The target is 6-phosphogluconolactonase from a Deltaproteobacteria bacterium, and the binder is a minibinder of 75 residues.

Target sequence: MKPKILEFADLDELAREGSKLFAEAGLKAISARGEFVLALAGGKTPRPLYEMIARKSTLPKKQIYLIPGDERCLPLGDNARNQTLLEQSLSTVGNLLSVPAGLDPKLVSLAWESELSIFFEKRPRKNGLPVLDLAILGMGEDGHTASLFPGMLYSEESKAMTHAVENIGVPRVPRVTLSMEFLRNAKERWLVISGEKKIGLIEKILSGDRLANELPAAKVRPTAILLANE

Starting binder sequence: MIKLIDDNEYIVKLKAKSGDYEFRIKNPDNLDLQVKILEELKDKLSEEEIKELVKKFAKLRRPRRRQIKEIEEEE

The two are predicted to dock like this:
Amino acid sequence: MKPKILEFADLDELAREGSKLFAEAGLKAISARGEFVLALAGGKTPRPLYEMIARKSTLPKKQIYLIPGDERCLPLGDNARNQTLLEQSLSTVGNLLSVPAGLDPKLVSLAWESELSIFFEKRPRKNGLPVLDLAILGMGEDGHTASLFPGMLYSEESKAMTHAVENIGVPRVPRVTLSMEFLRNAKERWLVISGEKKIGLIEKILSGDRLANELPAAKVRPTAILLANE
Amino acid sequence: MIKLIDDNEYIVKLKAKSGDYEFRIKNPDNLDLQVKILEELKDKLSEEEIKELVKKFAKLRRPRRRQIKEIEEEE
Repeated sequence: MKPKILEFADLDELAREGSKLFAEAGLKAISARGEFVLALAGGKTPRPLYEMIARKSTLPKKQIYLIPGDERCLPLGDNARNQTLLEQSLSTVGNLLSVPAGLDPKLVSLAWESELSIFFEKRPRKNGLPVLDLAILGMGEDGHTASLFPGMLYSEESKAMTHAVENIGVPRVPRVTLSMEFLRNAKERWLVISGEKKIGLIEKILSGDRLANELPAAKVRPTAILLANE
Repeated sequence: MIKLIDDNEYIVKLKAKSGDYEFRIKNPDNLDLQVKILEELKDKLSEEEIKELVKKFAKLRRPRRRQIKEIEEEE
């Protein structure tokens, strides 16, 4: 399955065009089901997109639910939490489903899984997992997405929505993440990418490089890749 | 066991190998407090006992009508 590739001159153009695509996806979901439920990455790269979405959105906030794609296990309010970014940028756009604050990723993952189970109890499922309308994801220079890192083992037979992640990545902190299977189950999956090293890695993935296609960002099977050349 | 004391307060009980535990929860929507409780008890509870406690806490956040039904069935 080949993703749509959308190239932009810079993050500002990506934000403007991406916000139009966001509005289209949201209108489609709300018109079909009355809700727009999506996962979102944190980080600096998608921030301009989120800010533009907030400036341009005319979609009904009450029908939009925002789920962090992953989270650092840090105290509530810490600026390194993805929730902090999402609250600051998208609080006027939708209802954020918080990740519990805590330091032990196994306990945070269990509590988060329980919350998501309650939220999704009466909502559509496919392959035993809930169906997100959209996942907006990043990619690290190592090819990780959310907090799914290269070399992590996961079972395709598991129907867990969340995973605990040890002290890995940069910064090296405990993390929780939506599972690969849950993210892959989304109707639309966007990678939002900028920077020469990350674009180079995307080019390897698109060329069919076997090692690059084992990376989490390839394994999530994006439906679109939004590239900013800066 | 879960008992509703009044509109906003619950008693959650857990029988574990390390002892019996009782929690008075005034704000079931405070997920951070619930994770803090789990973190304080993680060395005293088995993995299965932790999962049981998480499920009991989750039942407090269900819609009121479903909460009452589930509480009555547990009794």

Nothing here has been measured at the bench: the structures and the outcomes alike are computed predictions.

The first step applies L38F/E39P/K42R to the starting design. With these three substitutions, the binder likely ranks far below the working design as a binder. All three positions lie on the binder's first helix. In the working design, L38 packs against the target's L107, E39 hydrogen-bonds to the backbone of the target's L103 and D104, and K42 forms a salt bridge with D104. The model finds no reliable placement for the variant, so its new contacts cannot be read. Proline has no carboxylate to replace that of E39, which may contribute, but the step does not separate the three changes. The starting design remains the working design.

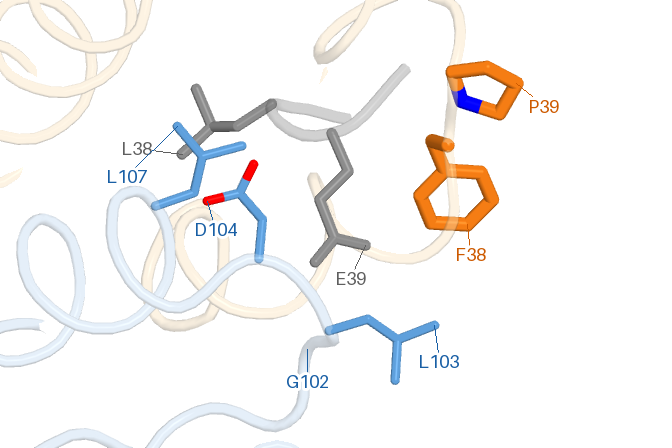
Close-up of L38F and E39P, laid onto the earlier design's pose, with the old side chains in gray, the new ones in orange and target residues G102, L103, D104 and L107 in blue. Here and below, any dashes link polar atoms that lie close in one sampled model; the text goes by what most predictions agree on, which may be fewer bonds.

The next step makes a single substitution, K42E, in the same working design. For the K42E variant, the interface with the target is predicted to bind far worse. K42, on the first helix, pairs its positive charge with the target's D104 and also packs on L107. Glutamate reverses that charge, and no trustworthy pose is predicted. The likely reason is repulsion: a second acid now faces D104 where a base stood before. The substitution is not carried forward.

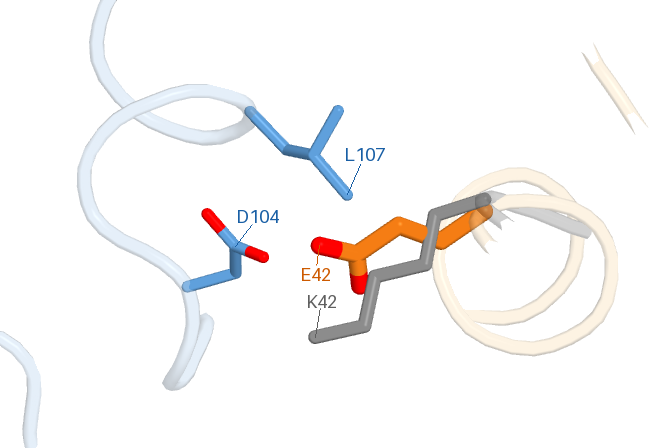
Close-up of K42E, laid onto the earlier design's pose, with target residues D104 and L107.

D32V is tried next, also on the starting design. Introduced into the working design, D32V is predicted to produce a large loss in binding to the target. D32 sits near the start of the first helix, where its side chain hydrogen-bonds to the backbone of the target's A101 and rests against that residue. Valine is close in size but cannot form a hydrogen bond through its side chain. That missing polar partner plausibly explains the loss, although the model gives no dependable pose in which to check it. D32 stays.

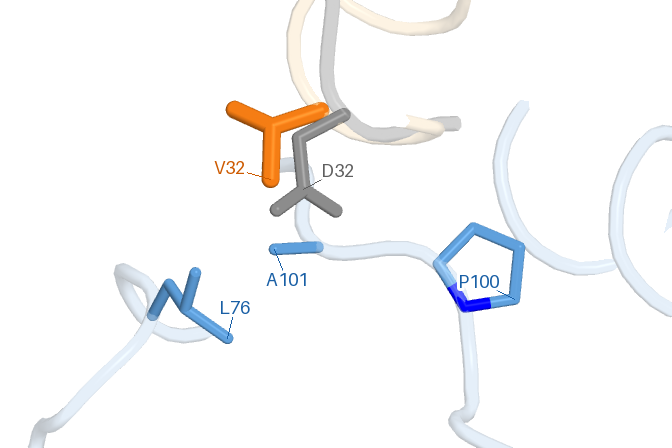
Close-up of D32V, with target residues L76, P100 and A101.

The following step is L31F. With L31F, the binder likely ranks below the working design as a binder, by a plain margin. L31 lies one residue before D32 and packs against the target's P100 and E115. Phenylalanine is also hydrophobic, but it is larger and aromatic, and its ring may not fit the space that leucine fills. The variant's placement is too uncertain to show where the ring would go. The working design keeps L31.

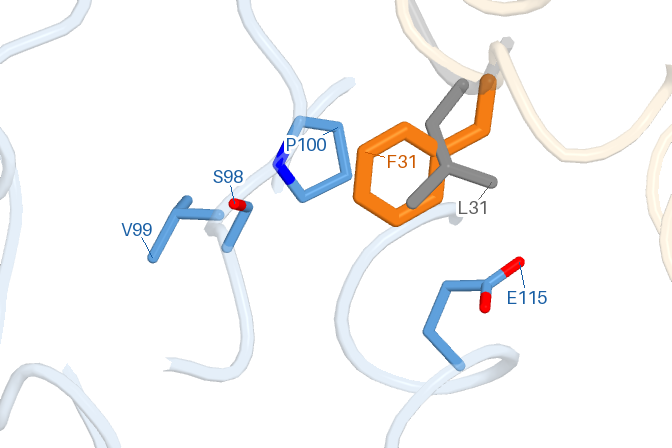
Close-up of L31F, with target residues S98, V99, P100 and E115.

Next come three substitutions together, L31F/E39S/R61L. For this variant, the interface with the target is predicted to bind far worse. L31 and E39 are on the first helix; R61 is on the second, where it forms a salt bridge with the target's E115 and packs on I118. Serine is shorter than glutamate and uncharged, and leucine cannot pair with E115, so charge is lost at two places. That may weigh on the result, but the step cannot apportion it, and no firm pose emerges. None of the three is kept.

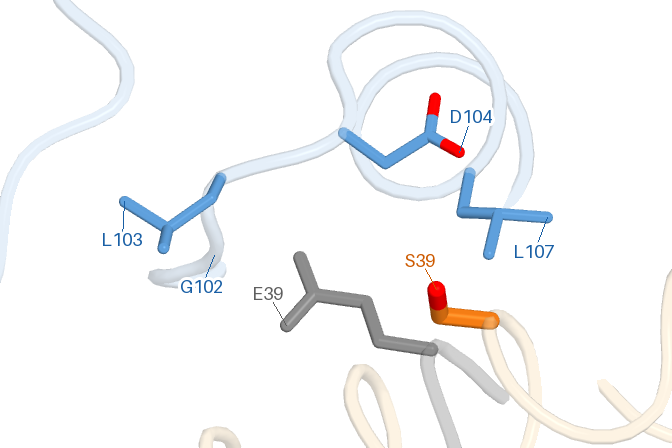
Close-up of E39S, with target residues G102, L103, D104 and L107.

E39R is now tested by itself. Introduced into the working design, E39R is predicted to produce a large loss in binding to the target. E39 packs among the target's G102, D104 and L107, and its side chain hydrogen-bonds to the backbone of L103 and D104. Arginine is longer and positively charged. It could in principle attract D104, yet the model cannot place the variant with confidence. A plausible reading is that the bulkier side chain does not fit where glutamate does. E39 is retained.

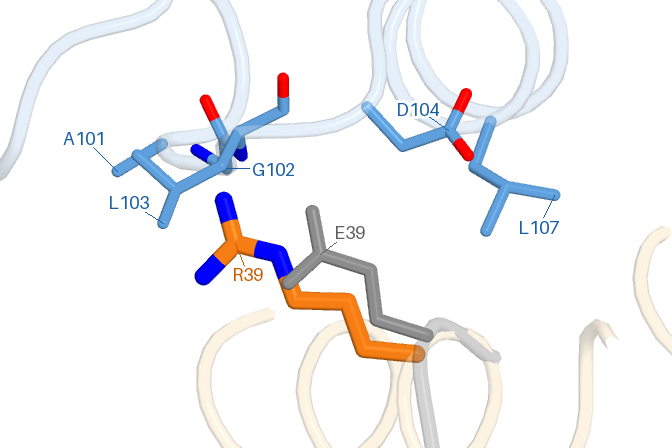
Close-up of E39R, laid onto the earlier design's pose, with target residues A101, G102, L103, D104 and L107.

The next step is L38F/E39P/K42Q, again on the starting design. With these substitutions, the binder likely ranks far below the working design as a binder. The affected stretch is the one that meets the target's L107, D104 and the nearby backbone. Glutamine is polar but neutral, so it cannot replace the salt bridge from K42 to D104, and proline cannot replace the hydrogen bonds of the E39 side chain. These losses may act together; the step does not rank them, and the predicted pose is not reliable enough to help. The working design is unchanged.

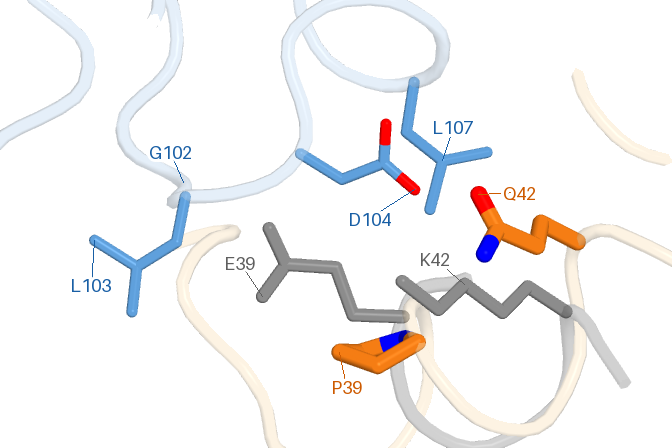
Close-up of E39P and K42Q, with target residues G102, L103, D104 and L107.

D32W/E39F/R62Y follows. For this variant, the interface with the target is predicted to bind far worse. D32 and E39 both hydrogen-bond to target backbone, while R62, on the second helix, forms a salt bridge with the target's E121. Each charged residue gives way to a large aromatic one. The shared loss of charge, along with the added bulk, is a reasonable suspect, though no single substitution can be blamed. The model offers no settled pose, and all three original residues remain.

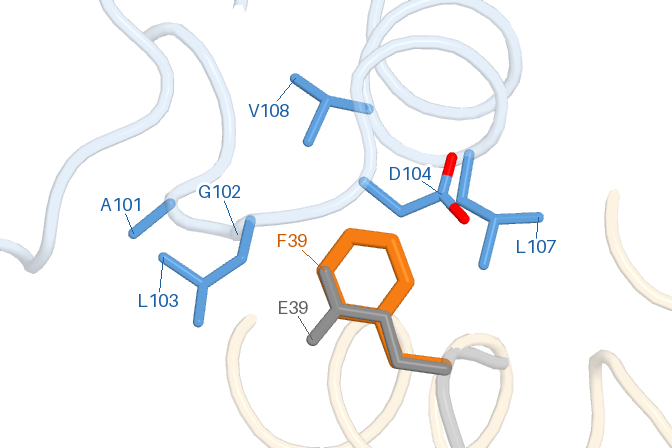
Close-up of E39F, laid onto the earlier design's pose, with target residues A101, G102, L103, D104, L107 and V108.

The next combination is E39R/K42I/A58L. Introduced into the working design, it is predicted to produce a large loss in binding to the target. E39 and K42 hold the contacts with L103, D104 and L107 already described; A58, on the second helix, only grazes the target's S114 and I118. Isoleucine can offer a hydrophobic surface to L107 but no charge to D104, which may be part of the cost. The effect of the larger leucine at 58 cannot be isolated, and the variant has no well-defined pose. The starting design still stands.

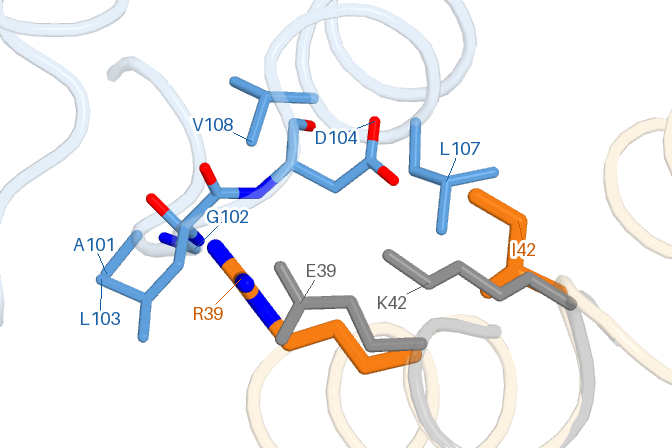
Close-up of E39R and K42I, laid onto the earlier design's pose, with target residues A101, G102, L103, D104, L107 and V108.

L38W/K42R/R61S is next. With these substitutions, the binder likely ranks far below the working design as a binder. L38 packs on the target's L107, K42 pairs with D104, and R61 pairs with E115 while packing on I118. Arginine keeps the positive charge at 42, but serine removes it at 61 and is much smaller, and tryptophan is far bulkier than leucine at 38. Either of the last two changes could be responsible; the uncertain pose leaves the question open. None is adopted.

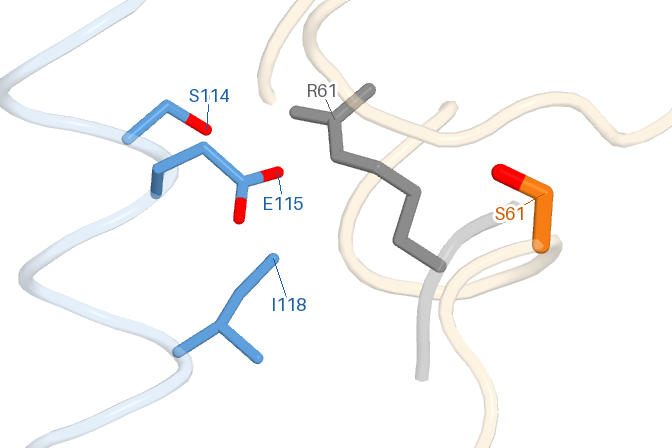
Close-up of R61S, laid onto the earlier design's pose, with target residues S114, E115 and I118.

The next step is the single substitution R61K. For the R61K variant, the interface with the target is predicted to bind better, by a plain margin. Lysine at 61 keeps both contacts that arginine makes from the second helix: the salt bridge with the target's E115 and the packing on I118. Both side chains are long and positively charged, which suits an acid beside a hydrophobic residue. The contacts show why the substitution is tolerated, but not why it is an improvement. R61K is carried forward, and the working design now has K61.

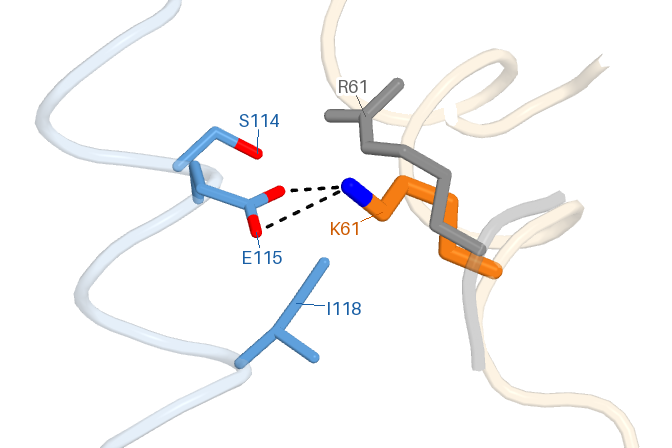
Close-up of R61K, with target residues S114, E115 and I118.

P63I is added to this new working design. Introduced there, P63I is predicted to produce a plain gain in binding to the target. Position 63 is on the second helix, and neither proline nor isoleucine makes a steady contact with the target. The interface therefore gives no direct explanation, and any benefit would have to arise within the binder itself. P63I is carried forward alongside R61K.

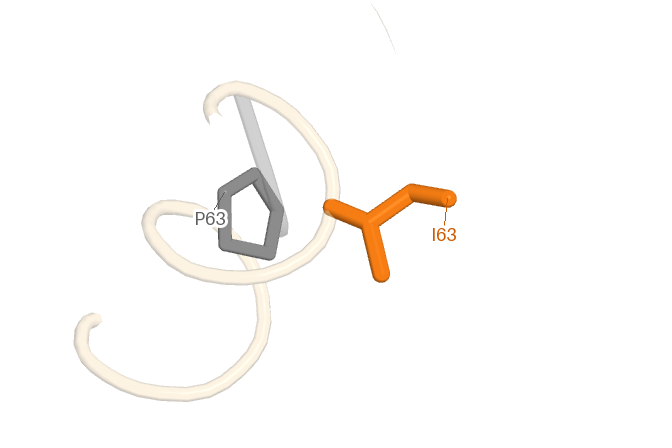
Close-up of P63I, with no target residue close enough to be drawn.

L38F is now tried alone, on the design carrying K61 and I63. With L38F, the binder likely ranks far below the working design as a binder. L38 packs on the target's L107. Phenylalanine preserves the hydrophobic character but brings a larger aromatic ring, and the model no longer finds a convincing pose. Size and shape, rather than polarity, are the probable difficulty. L38 is kept.

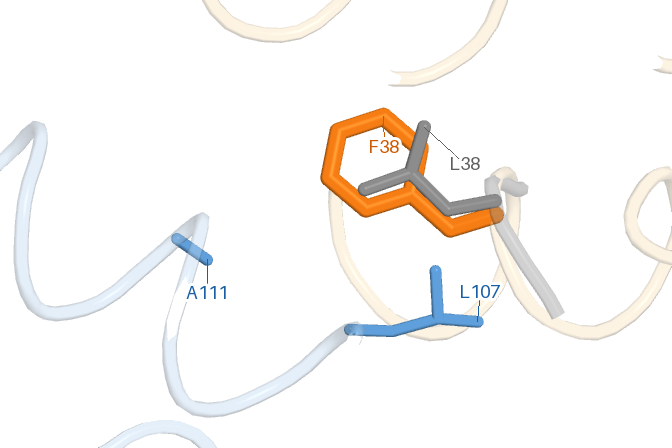
Close-up of L38F, with target residues L107 and A111.

L31F is introduced into the same working design. For the L31F variant, the interface with the target is predicted to bind far worse. The substitution matches the one tried earlier on the starting design, where the predicted loss is smaller. Here too L31 packs on the target's P100 and E115, and the variant's pose is poorly determined. The larger ring again seems a poor replacement for leucine, and neither K61 nor I63 makes it acceptable. L31 remains.

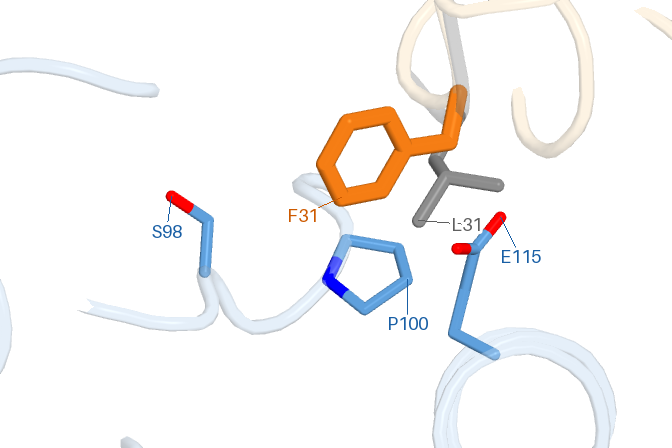
Close-up of L31F, with target residues S98, P100 and E115.

The next single substitution is K42F. Introduced into the working design, K42F is predicted to produce a large loss in binding to the target. K42 does two jobs, pairing with the target's D104 and packing on L107. Phenylalanine could serve only the second, since it has no charge to offer D104. The loss of that pairing is the likely reason, though the predicted pose is too unsure to confirm it. K42 stays.

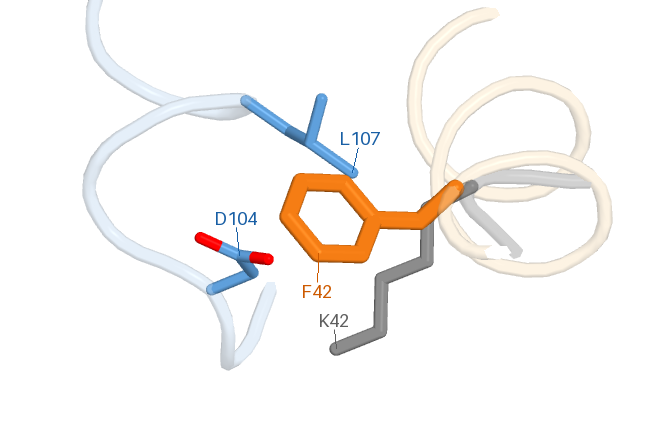
Close-up of K42F, with target residues D104 and L107.

R62Q is next. With R62Q, the binder likely ranks far below the working design as a binder. Here the model does give a readable interface. R62 forms a salt bridge with the target's E121; glutamine, neutral and shorter, only brushes I118 and E121. Nearby, the binder's K61 also loses its packing on I118. The missing positive charge opposite E121 probably accounts for much of the damage. R62 is retained.

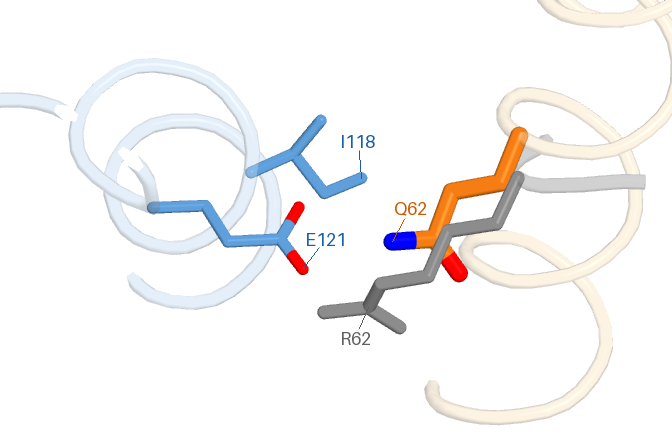
Close-up of R62Q, with target residues I118 and E121.

Three substitutions are then made together, D32S/L33G/K59E. For this variant, the interface with the target is predicted to bind better, by a plain margin. Serine at 32 still hydrogen-bonds to the backbone of the target's A101 and still packs on it, so the polar contact survives without the negative charge. Positions 33 and 59 have no steady target contact before or after, while the unchanged E39 gains packing on L103. Which substitution brings the gain is not resolved. All three join K61 and I63 in the working design.

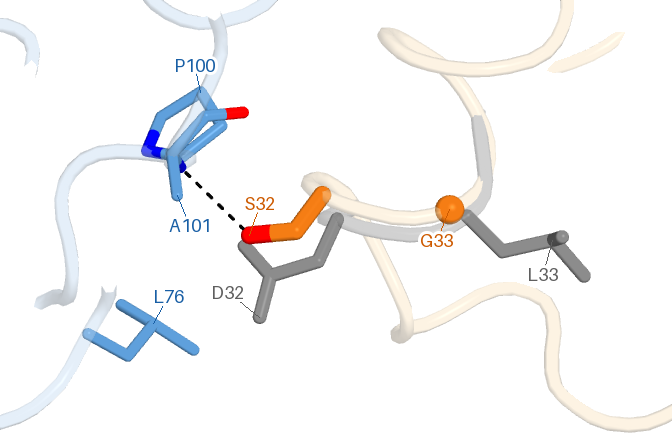
Close-up of D32S and L33G, with target residues L76, P100 and A101.

E22K is tried on that design. Introduced into it, E22K is predicted to produce no net change in binding to the target. E22 lies on the binder's second strand, and neither glutamate nor lysine has a steady contact with the target. Reversing a charge away from the interface would be expected to matter little. E22K is not carried forward.

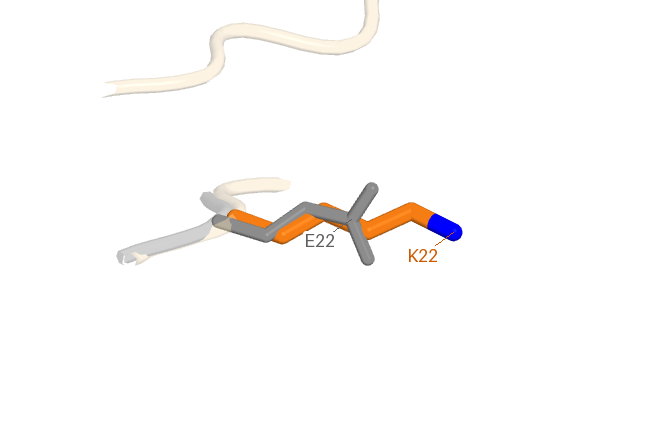
Close-up of E22K, with no target residue close enough to be drawn.

The best design overall is therefore the starting sequence with D32S/L33G/K59E/R61K/P63I, predicted to be a far better binder than the start.

Final binder sequence: MIKLIDDNEYIVKLKAKSGDYEFRIKNPDNLSGQVKILEELKDKLSEEEIKELVKKFAELKRIRRRQIKEIEEEE

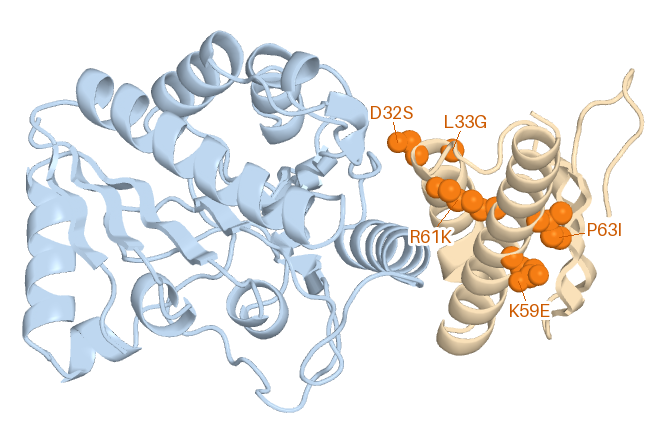
The whole final complex, with the target in pale blue, the binder in pale orange and the side chains that differ from the start as orange spheres.

For this target, the predictions favor a binder whose two helices carry different parts of the interface. On the first, leucine suits positions 31 and 38, against the target's P100 and L107; phenylalanine alone is predicted to be costly at either. Position 32 needs a small side chain that can hydrogen-bond to the backbone of A101: aspartate and serine both do so, whereas valine fails. Glutamate at 39 looks hard to replace. Arginine fails there alone, and proline, serine and phenylalanine fail in combinations. Lysine at 42 answers D104, and glutamate or phenylalanine there is predicted to be very damaging; arginine is tested only beside other changes, so its own effect is unknown.

On the second helix, a long, positively charged side chain suits position 61, facing E115 and I118, with lysine predicted to be better than arginine. Arginine at 62 answers E121, and neutral glutamine is a poor substitute. Substitutions away from the target can also matter, as P63I suggests, but the contacts do not say why, and E22K shows that they need not. The predictions thus favor keeping the charges that meet D104, E115 and E121, keeping the hydrogen bonds to the backbone of A101, L103 and D104, and avoiding larger aromatic rings where leucine already packs.